Side-chain changes in a minibinder designed against a bacterial ABC transporter substrate-binding protein

The starting design was a 69-residue, three-helix minibinder that lay against the target, a bacterial ABC transporter substrate-binding protein, through its second and third helices and the loop between them. No experimental measurements were used; all structures and binding effects are computational predictions.

Target sequence: MRTFVDQLDRELTIENPPKRIVSLVPSQTELLVDLQLENAICGVTKFCVHPPDLKKQKQVVGGTKQVNADKIAELGPDIILCNKEENTPEIVYELEKIAPVHVSDIKTIDDSLELIREYGEIFETREKASEIVRDIDDQRKDFLKFMEGKPE

Starting design: MSEEEIRKIAREIVEEIIEEMGLKGKLDLEEIADEYEERFLDKVFQPSYKDIKRFLKELYKVAKEILEG

Structure prediction before any mutation:
């Protein structure tokens, strides 16, 4: 049994690496695919546009500020992924009755990197997550080094 | 977001920061680091990690283009 703390300081307990993911946030769905977790995704929203055909392959369980909790429950997820700005506290309460819920809150690039690392821990994709984080960090460093090296 | 949209935003941010450097003398490196990230996230709602990567790449290209000629 493993305990994680999401970006709203909410606790969630996960017994095994999740294998049935419902992702309610398009940007996080894209991240999951690039973490090589596409086969574990069972539900997405209609706003999932990357990769282009994913929503044709997975169950669509919601739209803008609403989700189909009964449809989500039927999918049997072992984790549900949300975001503070896209999913209301009322929706999160409903979904917690079905499975552990992780809520992201991205206000800085560091928050995005934290999320990527946290998914690496939760889904045991640490090597790929670290590669993505390192790539972003390297680009940040390259820009700052360029600006530092600019004389007059 | 498209690469074109991200490139436009990156150019806006670089131009804004350069203008502020000219009006207030020089911004220090730490301020520049904080400013471009904050401005990007103010202009783009819920960017994906790929949007962030593209932004950083375009930011570097635009800054180099403007500052080196």
């Amino acid at each position: 049994m493993r305990t994680f703390v999401d970006q709203l300081d909410r606790e969630l307990t996960i017994e095994n690496p999740p294998k049935r993911i419902v992702s309610l946030v398009p940007s996080q769905t894209e991240l999951l695919v690039d973490l090589q977790l596409e086969n574990a995704i069972c539900g997405v929203t209609k706003f999932c546009v990357h990769p282009p055909d994913l929503k044709k392959q997975k169950q669509v369980v919601g739209g803008t500020k609403q989700v189909n909790a009964d449809k989500i429950a039927e999918l049997g997820p072992d984790i549900i992924l949300c975001n503070k700005e896209e999913n209301t506290p009322e929706i999160v309460y409903e979904l917690e009755k079905i499975a552990p819920v992780h809520v992201s809150d991205i206000k800085t690039i560091d928050d995005s990197l934290e999320l990527i690392r946290e998914y690496g821990e939760i889904f045991e994709t640490r090597e790929k997550a670290s590669e993505i984080v390192r790539d972003i960090d390297d680009q940040r460093k390259d820009f700052l080094k360029f600006m530092e090296g600019k004389p007059e | 977001m498209s690469e074109e949209e991200i490139r436009k935003i990156a150019r806006e941010i670089v131009e804004e920061i350069i203008e502020e450097m000219g009006l207030k003398g020089k911004l220090d490196l730490e301020e520049i680091a904080d400013e471009y990230e904050e401005r990007f996230l103010d202009k783009v709602f819920q960017p994906s990690y790929k949007d962030i990567k593209r932004f950083l790449k375009e930011l570097y290209k635009v800054a180099k283009e403007i500052l080196e000629g």

The binder's third helix ran along the target helix bearing I136, Q139, F143 and F146, with Y49 and K50 at its start meeting target E30 and D34. The second helix covered target I109, F143 and M147, and the loop reached target S27, N83 and E85. Each candidate was compared with its parent, the best design up to that point.

For the I52F variant, the interface was predicted to bind worse. In the third helix, isoleucine had packed on target I109, and phenylalanine also reached I106 and S112. Binder L41 and F45 lost contacts, however, suggesting that the ring disturbed the neighboring fit.

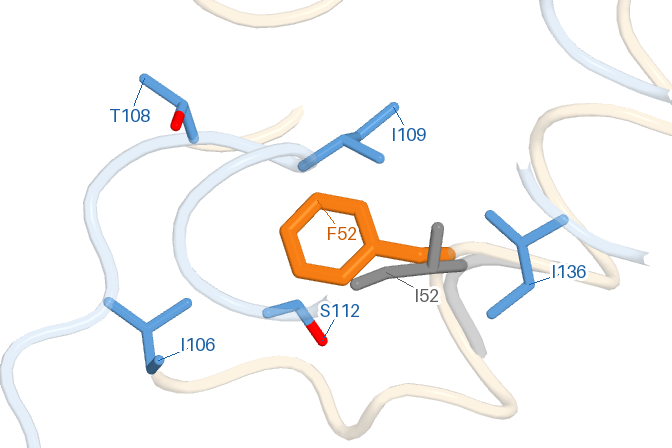
I52F near target I106, I109 and S112, with the old side chain gray, the new one orange and target residues blue. Dashes in these pictures mark polar contacts in a single prediction; some don't hold up in repeat predictions, and the text doesn't count them.

Relative to the parent, K57I made a better predicted binder and was carried forward. This third-helix lysine had only grazed target Q139, whereas isoleucine packed against it, probably offering a firmer nonpolar surface.

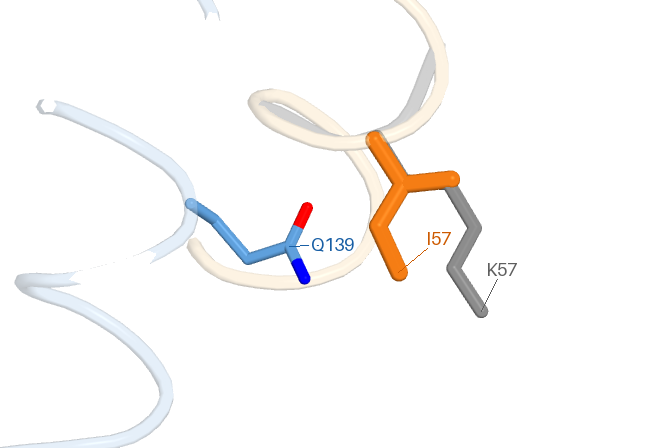
K57I beside target Q139.

After E37K, P47K and A63E, predicted affinity was lower and the pose shifted. The second helix lost the E37 salt bridge to target R140, and position 63 left target F143 and F146. Charge reversal and a carboxylate facing aromatic rings were both plausible causes. K47, in the loop, made little contact.

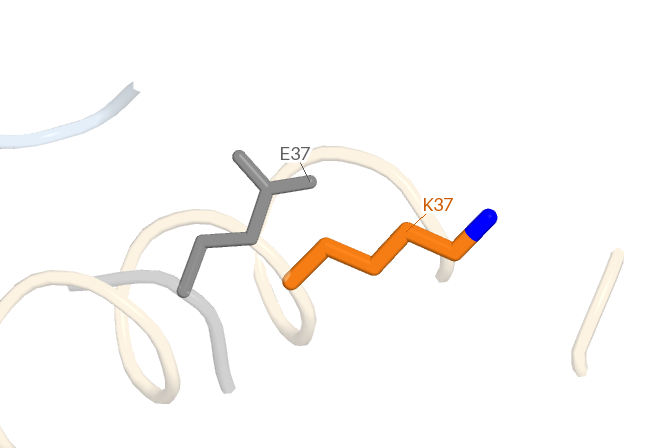
E37K, with the old binder laid onto the new pose and no target residue close enough to draw.

L56V, Y60I and E68G, placed together in the parent's third helix, shifted predicted binding unfavorably. V56 still met target Q139 and R140, and I60 still met F143 and F146, but glycine gave up a salt bridge to target K150. That loss or the smaller side chains may have been responsible.

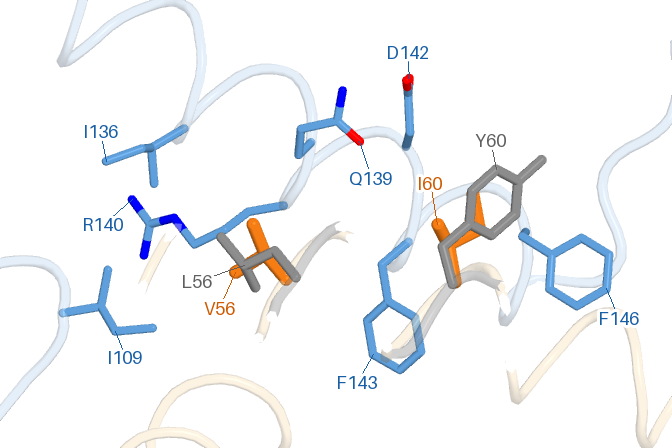
L56V and Y60I among target Q139, R140, F143 and F146.

For the Y49L and E68W variant, modelled binding was far worse. Leucine lost the tyrosine's hydrogen bond to target D34 and its packing on L31, and neighboring K50 lost its salt bridges to target E30 and D34. W68 touched target K150 but could not pair with its charge.

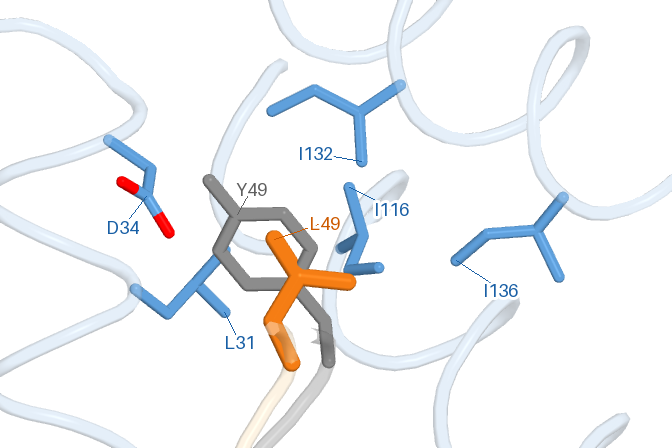
Y49L near target L31, D34, I132 and I136.

Relative to the parent, F45H with Y60H gave a far better predicted binder, and both were kept. In the loop, phenylalanine had packed on target E85 and E86, whereas histidine hydrogen-bonded to E86, plausibly a better match for that acidic patch. H60 stayed on target F143 and F146 and added D142. The contributions were not separated.

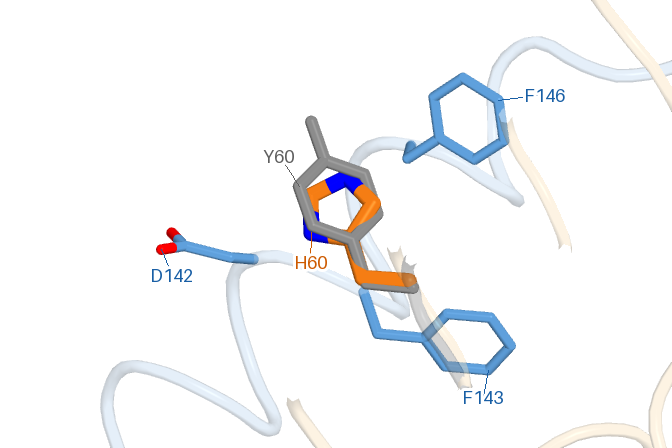
Y60H against target D142, F143 and F146.

After L29R, Y36D and H60N, computed affinity was far lower. The charged replacements in the second helix abandoned target M147, E148 and F143. N60 formed hydrogen bonds to target Q139 but left F146, so the new polar contacts apparently did not offset the lost packing.

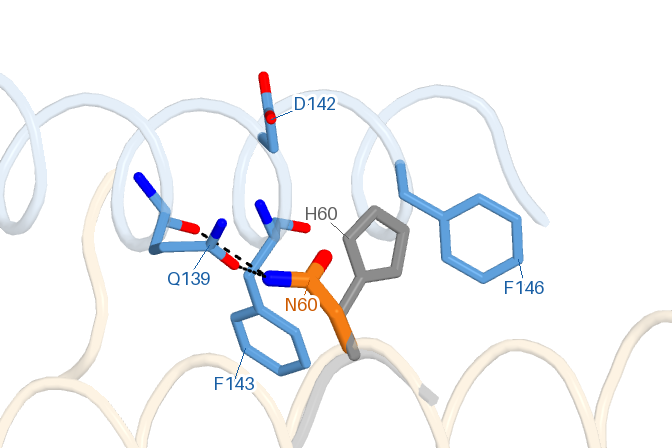
H60N near target Q139, D142, F143 and F146.

L29A and A63G, introduced into the parent, shifted predicted binding sharply for the worse. A29 still packed on target M147 and E148, while G63 nearly lost target F146. Glycine may also have loosened the third helix.

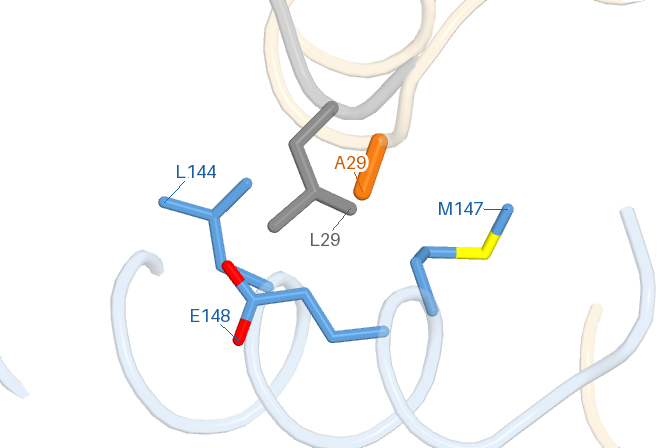
L29A near target L144, M147 and E148.

For the Q46L, L56F and L59M variant, the interface was predicted to bind better, and it became the parent. L46 traded hydrogen bonds to target N83 and E85 for packing on N83 and I106 and a backbone hydrogen bond to target S27. F56 extended beyond target Q139 and R140 to I109 and I136, while M59 stayed on F143. Broader nonpolar contact probably helped, although no change was isolated.

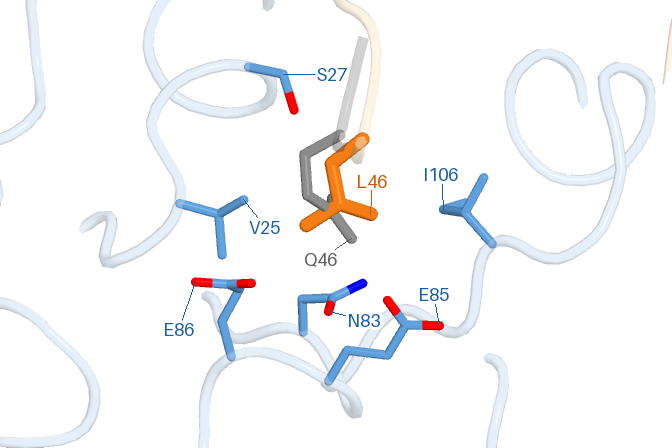
Q46L among target S27, N83, E85, E86 and I106.

Relative to this parent, K26R, F40W and L46P made a poorer predicted binder. W40 packed more closely on target I109, but R26 left target P151. Proline, which has no backbone NH, lost the bond to target S27 and the packing on N83 and I106, and the H45 hydrogen bond also disappeared.

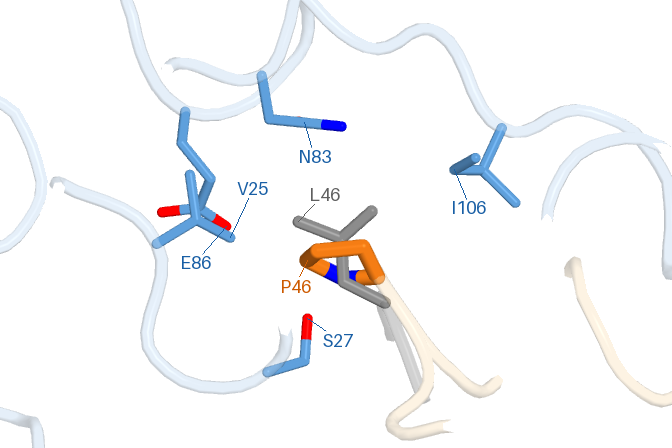
L46P near target S27, N83, E86 and I106.

After I17F, L46S and F56L, expected affinity was far lower. F17 reached target F143 and M147 from the first helix, and S46 hydrogen-bonded to target S27 and E86. Position 46 lost target I106 and position 56 lost I136, however, again pointing to the value of nonpolar packing.

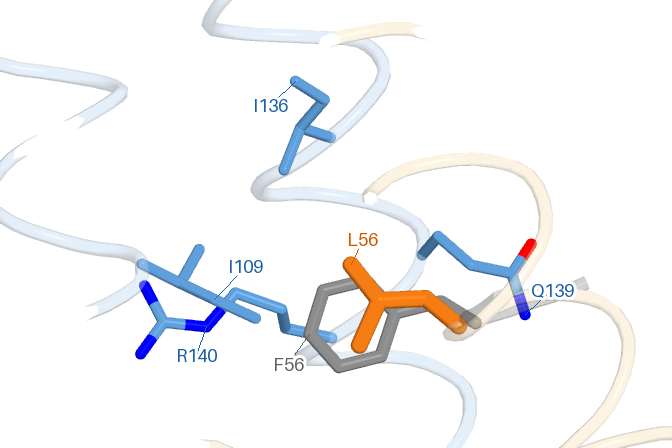
F56L among target I109, I136, Q139 and R140.

L29S, L41K and H60Y, when placed in the parent, left predicted binding about where it was and were not adopted. S29 retained target L144, K41 left T108, and Y60 had the same partners as histidine. These positions appeared tolerant, although opposing effects could have cancelled.

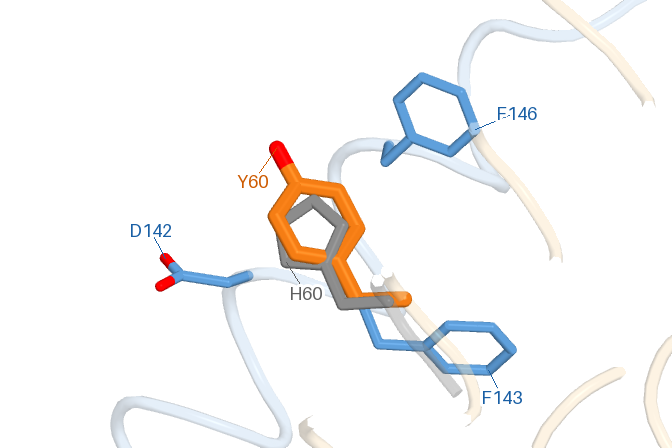
H60Y against target D142, F143 and F146.

For the Y49N and A63G variant, predicted binding was far worse. Asparagine preserved the hydrogen bond to target D34 but lost L31 and I136, and K50 lost its salt bridge to target E30. G63 again drew away from target F146, so either change could have been responsible.

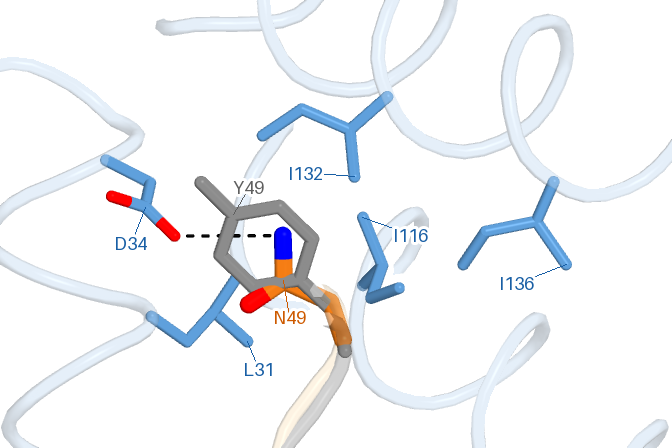
Y49N near target L31, D34, I132 and I136.

Relative to the parent, I18A made a far poorer predicted binder. Neither residue at this first-helix position steadily touched the target, so direct contacts did not explain the result. The smaller side chain may have weakened the binder's own helical packing.

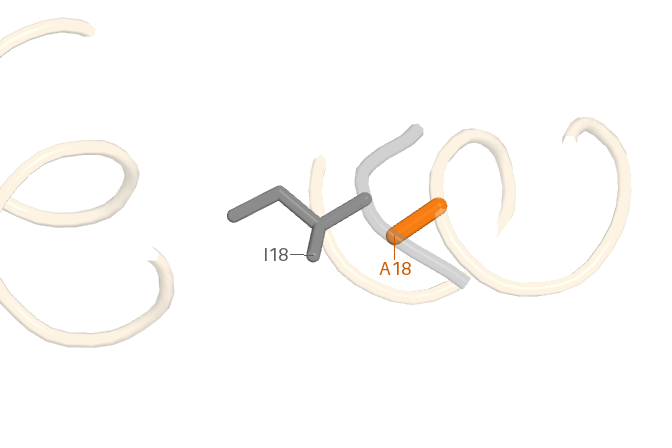
I18A, with no target residue close enough to draw.

After I18Y and P47I, modelled affinity was far lower. Y18 reached target M147, and I47 only brushed S112. The loop lost the hydrogen bonds from H45 to target E86 and from L46 to target S27, suggesting that proline had held it in shape, although position 18 could also have contributed.

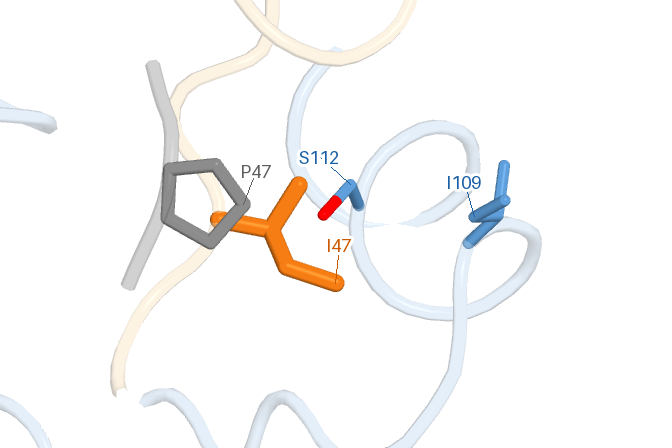
P47I near target I109 and S112.

L29K and L46I, placed in the parent, shifted predicted binding very unfavorably. K29 moved from target L144 and E148 to M147 and the F146 backbone. I46 kept the bond to target S27 but exchanged I106 for V25. Side-chain shape may have mattered, but these contacts did not clearly explain so large a decline.

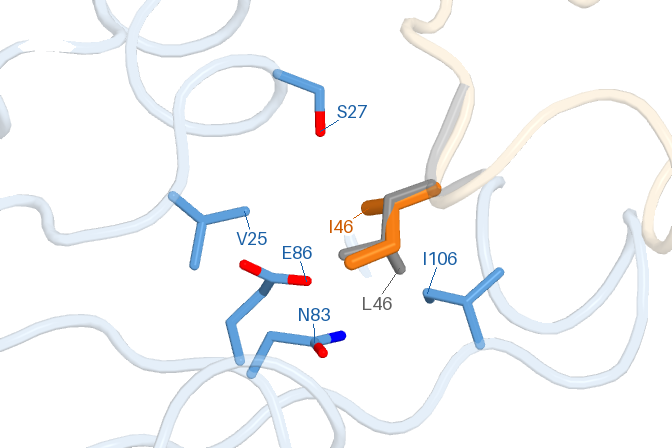
L46I among target V25, S27, N83, E86 and I106.

For the L29A variant, predicted binding was essentially unchanged, and the parent was retained. Alanine kept target L144 and E148 and added a backbone hydrogen bond to E148. This implicated A63G in the earlier decline with L29A and A63G, although that pair had a different parent.

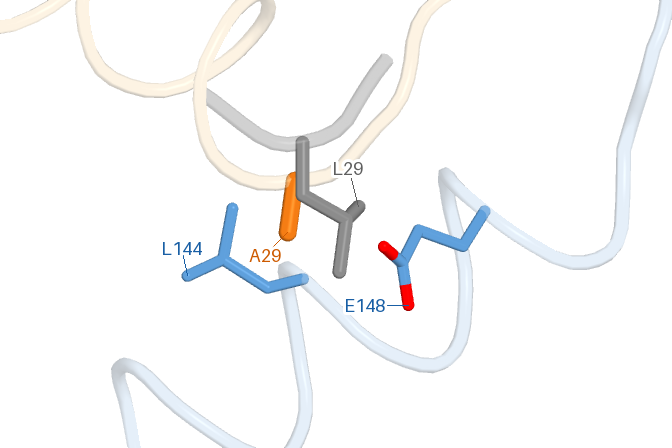
L29A beside target L144 and E148.

Relative to the parent, M1Y and I52S gave a far poorer predicted binder. The N-terminal residue made no steady contact in either form. Serine lost the isoleucine's light contact with target I109, S112 and I136, and L46 lost target S27 and I106, suggesting that I52 supported the adjacent loop.

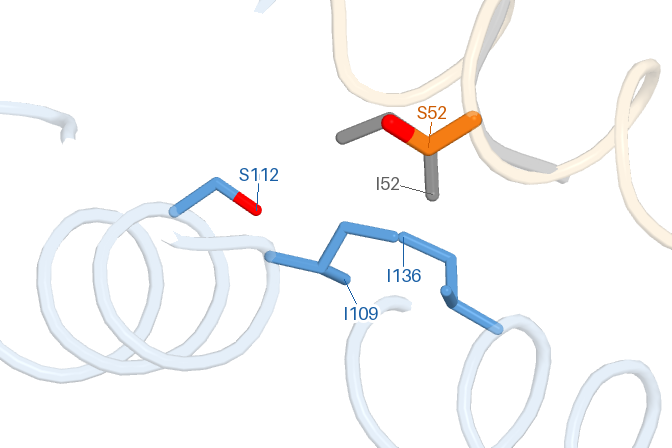
I52S near target I109, S112 and I136.

After K26P and E68A, computed affinity was lower. Proline, in the loop before the second helix, lost target P151, and alanine lost target F146 and the K150 salt bridge. Both removed contacts at the same end of the interface.

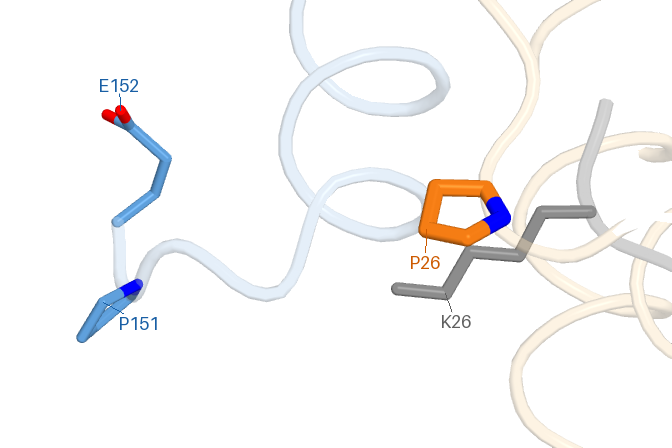
K26P near target P151 and E152.

The best design carried F45H, Q46L, L56F, K57I, L59M and Y60H. It was predicted to bind far better than the starting design, with a confidently modelled interface.

Final design: MSEEEIRKIAREIVEEIIEEMGLKGKLDLEEIADEYEERFLDKVHLPSYKDIKRFFIEMHKVAKEILEG

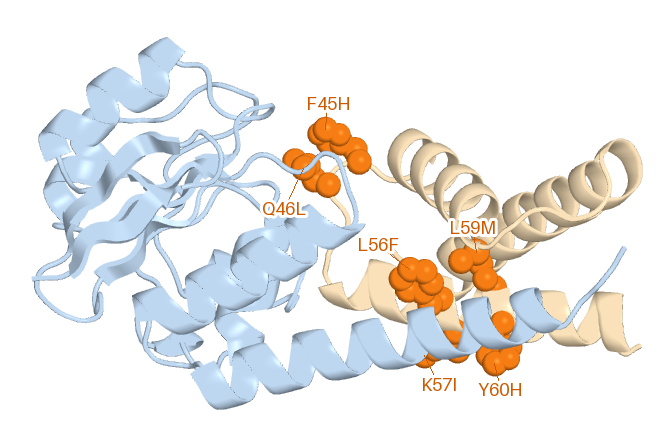
The final complex, with the target pale blue, the binder pale orange and side chains that differ from the start as orange spheres.

Overall, the predictions favored nonpolar coverage of the target surface from I109 and I136 to F143, F146 and M147. Binder Y36, F56, I57, M59, a ring at 60 and alanine at 63 supplied much of it. They also favored polar partners for the target's charges: H45 for E86, K50 for E30 and D34, and E68 for K150. Tyrosine at 49 combined a hydrogen bond with packing, and leucine at 46 reached target I106. Position 29 tolerated alanine.

The predictions disfavored shrinking I18 or enlarging I52 to phenylalanine. With less certainty, because the changes came in groups, they also disfavored glycine at 63, serine at 52, charge at 36 or 63, lysine at 37, and replacement of L46, P47, Y49 or E68.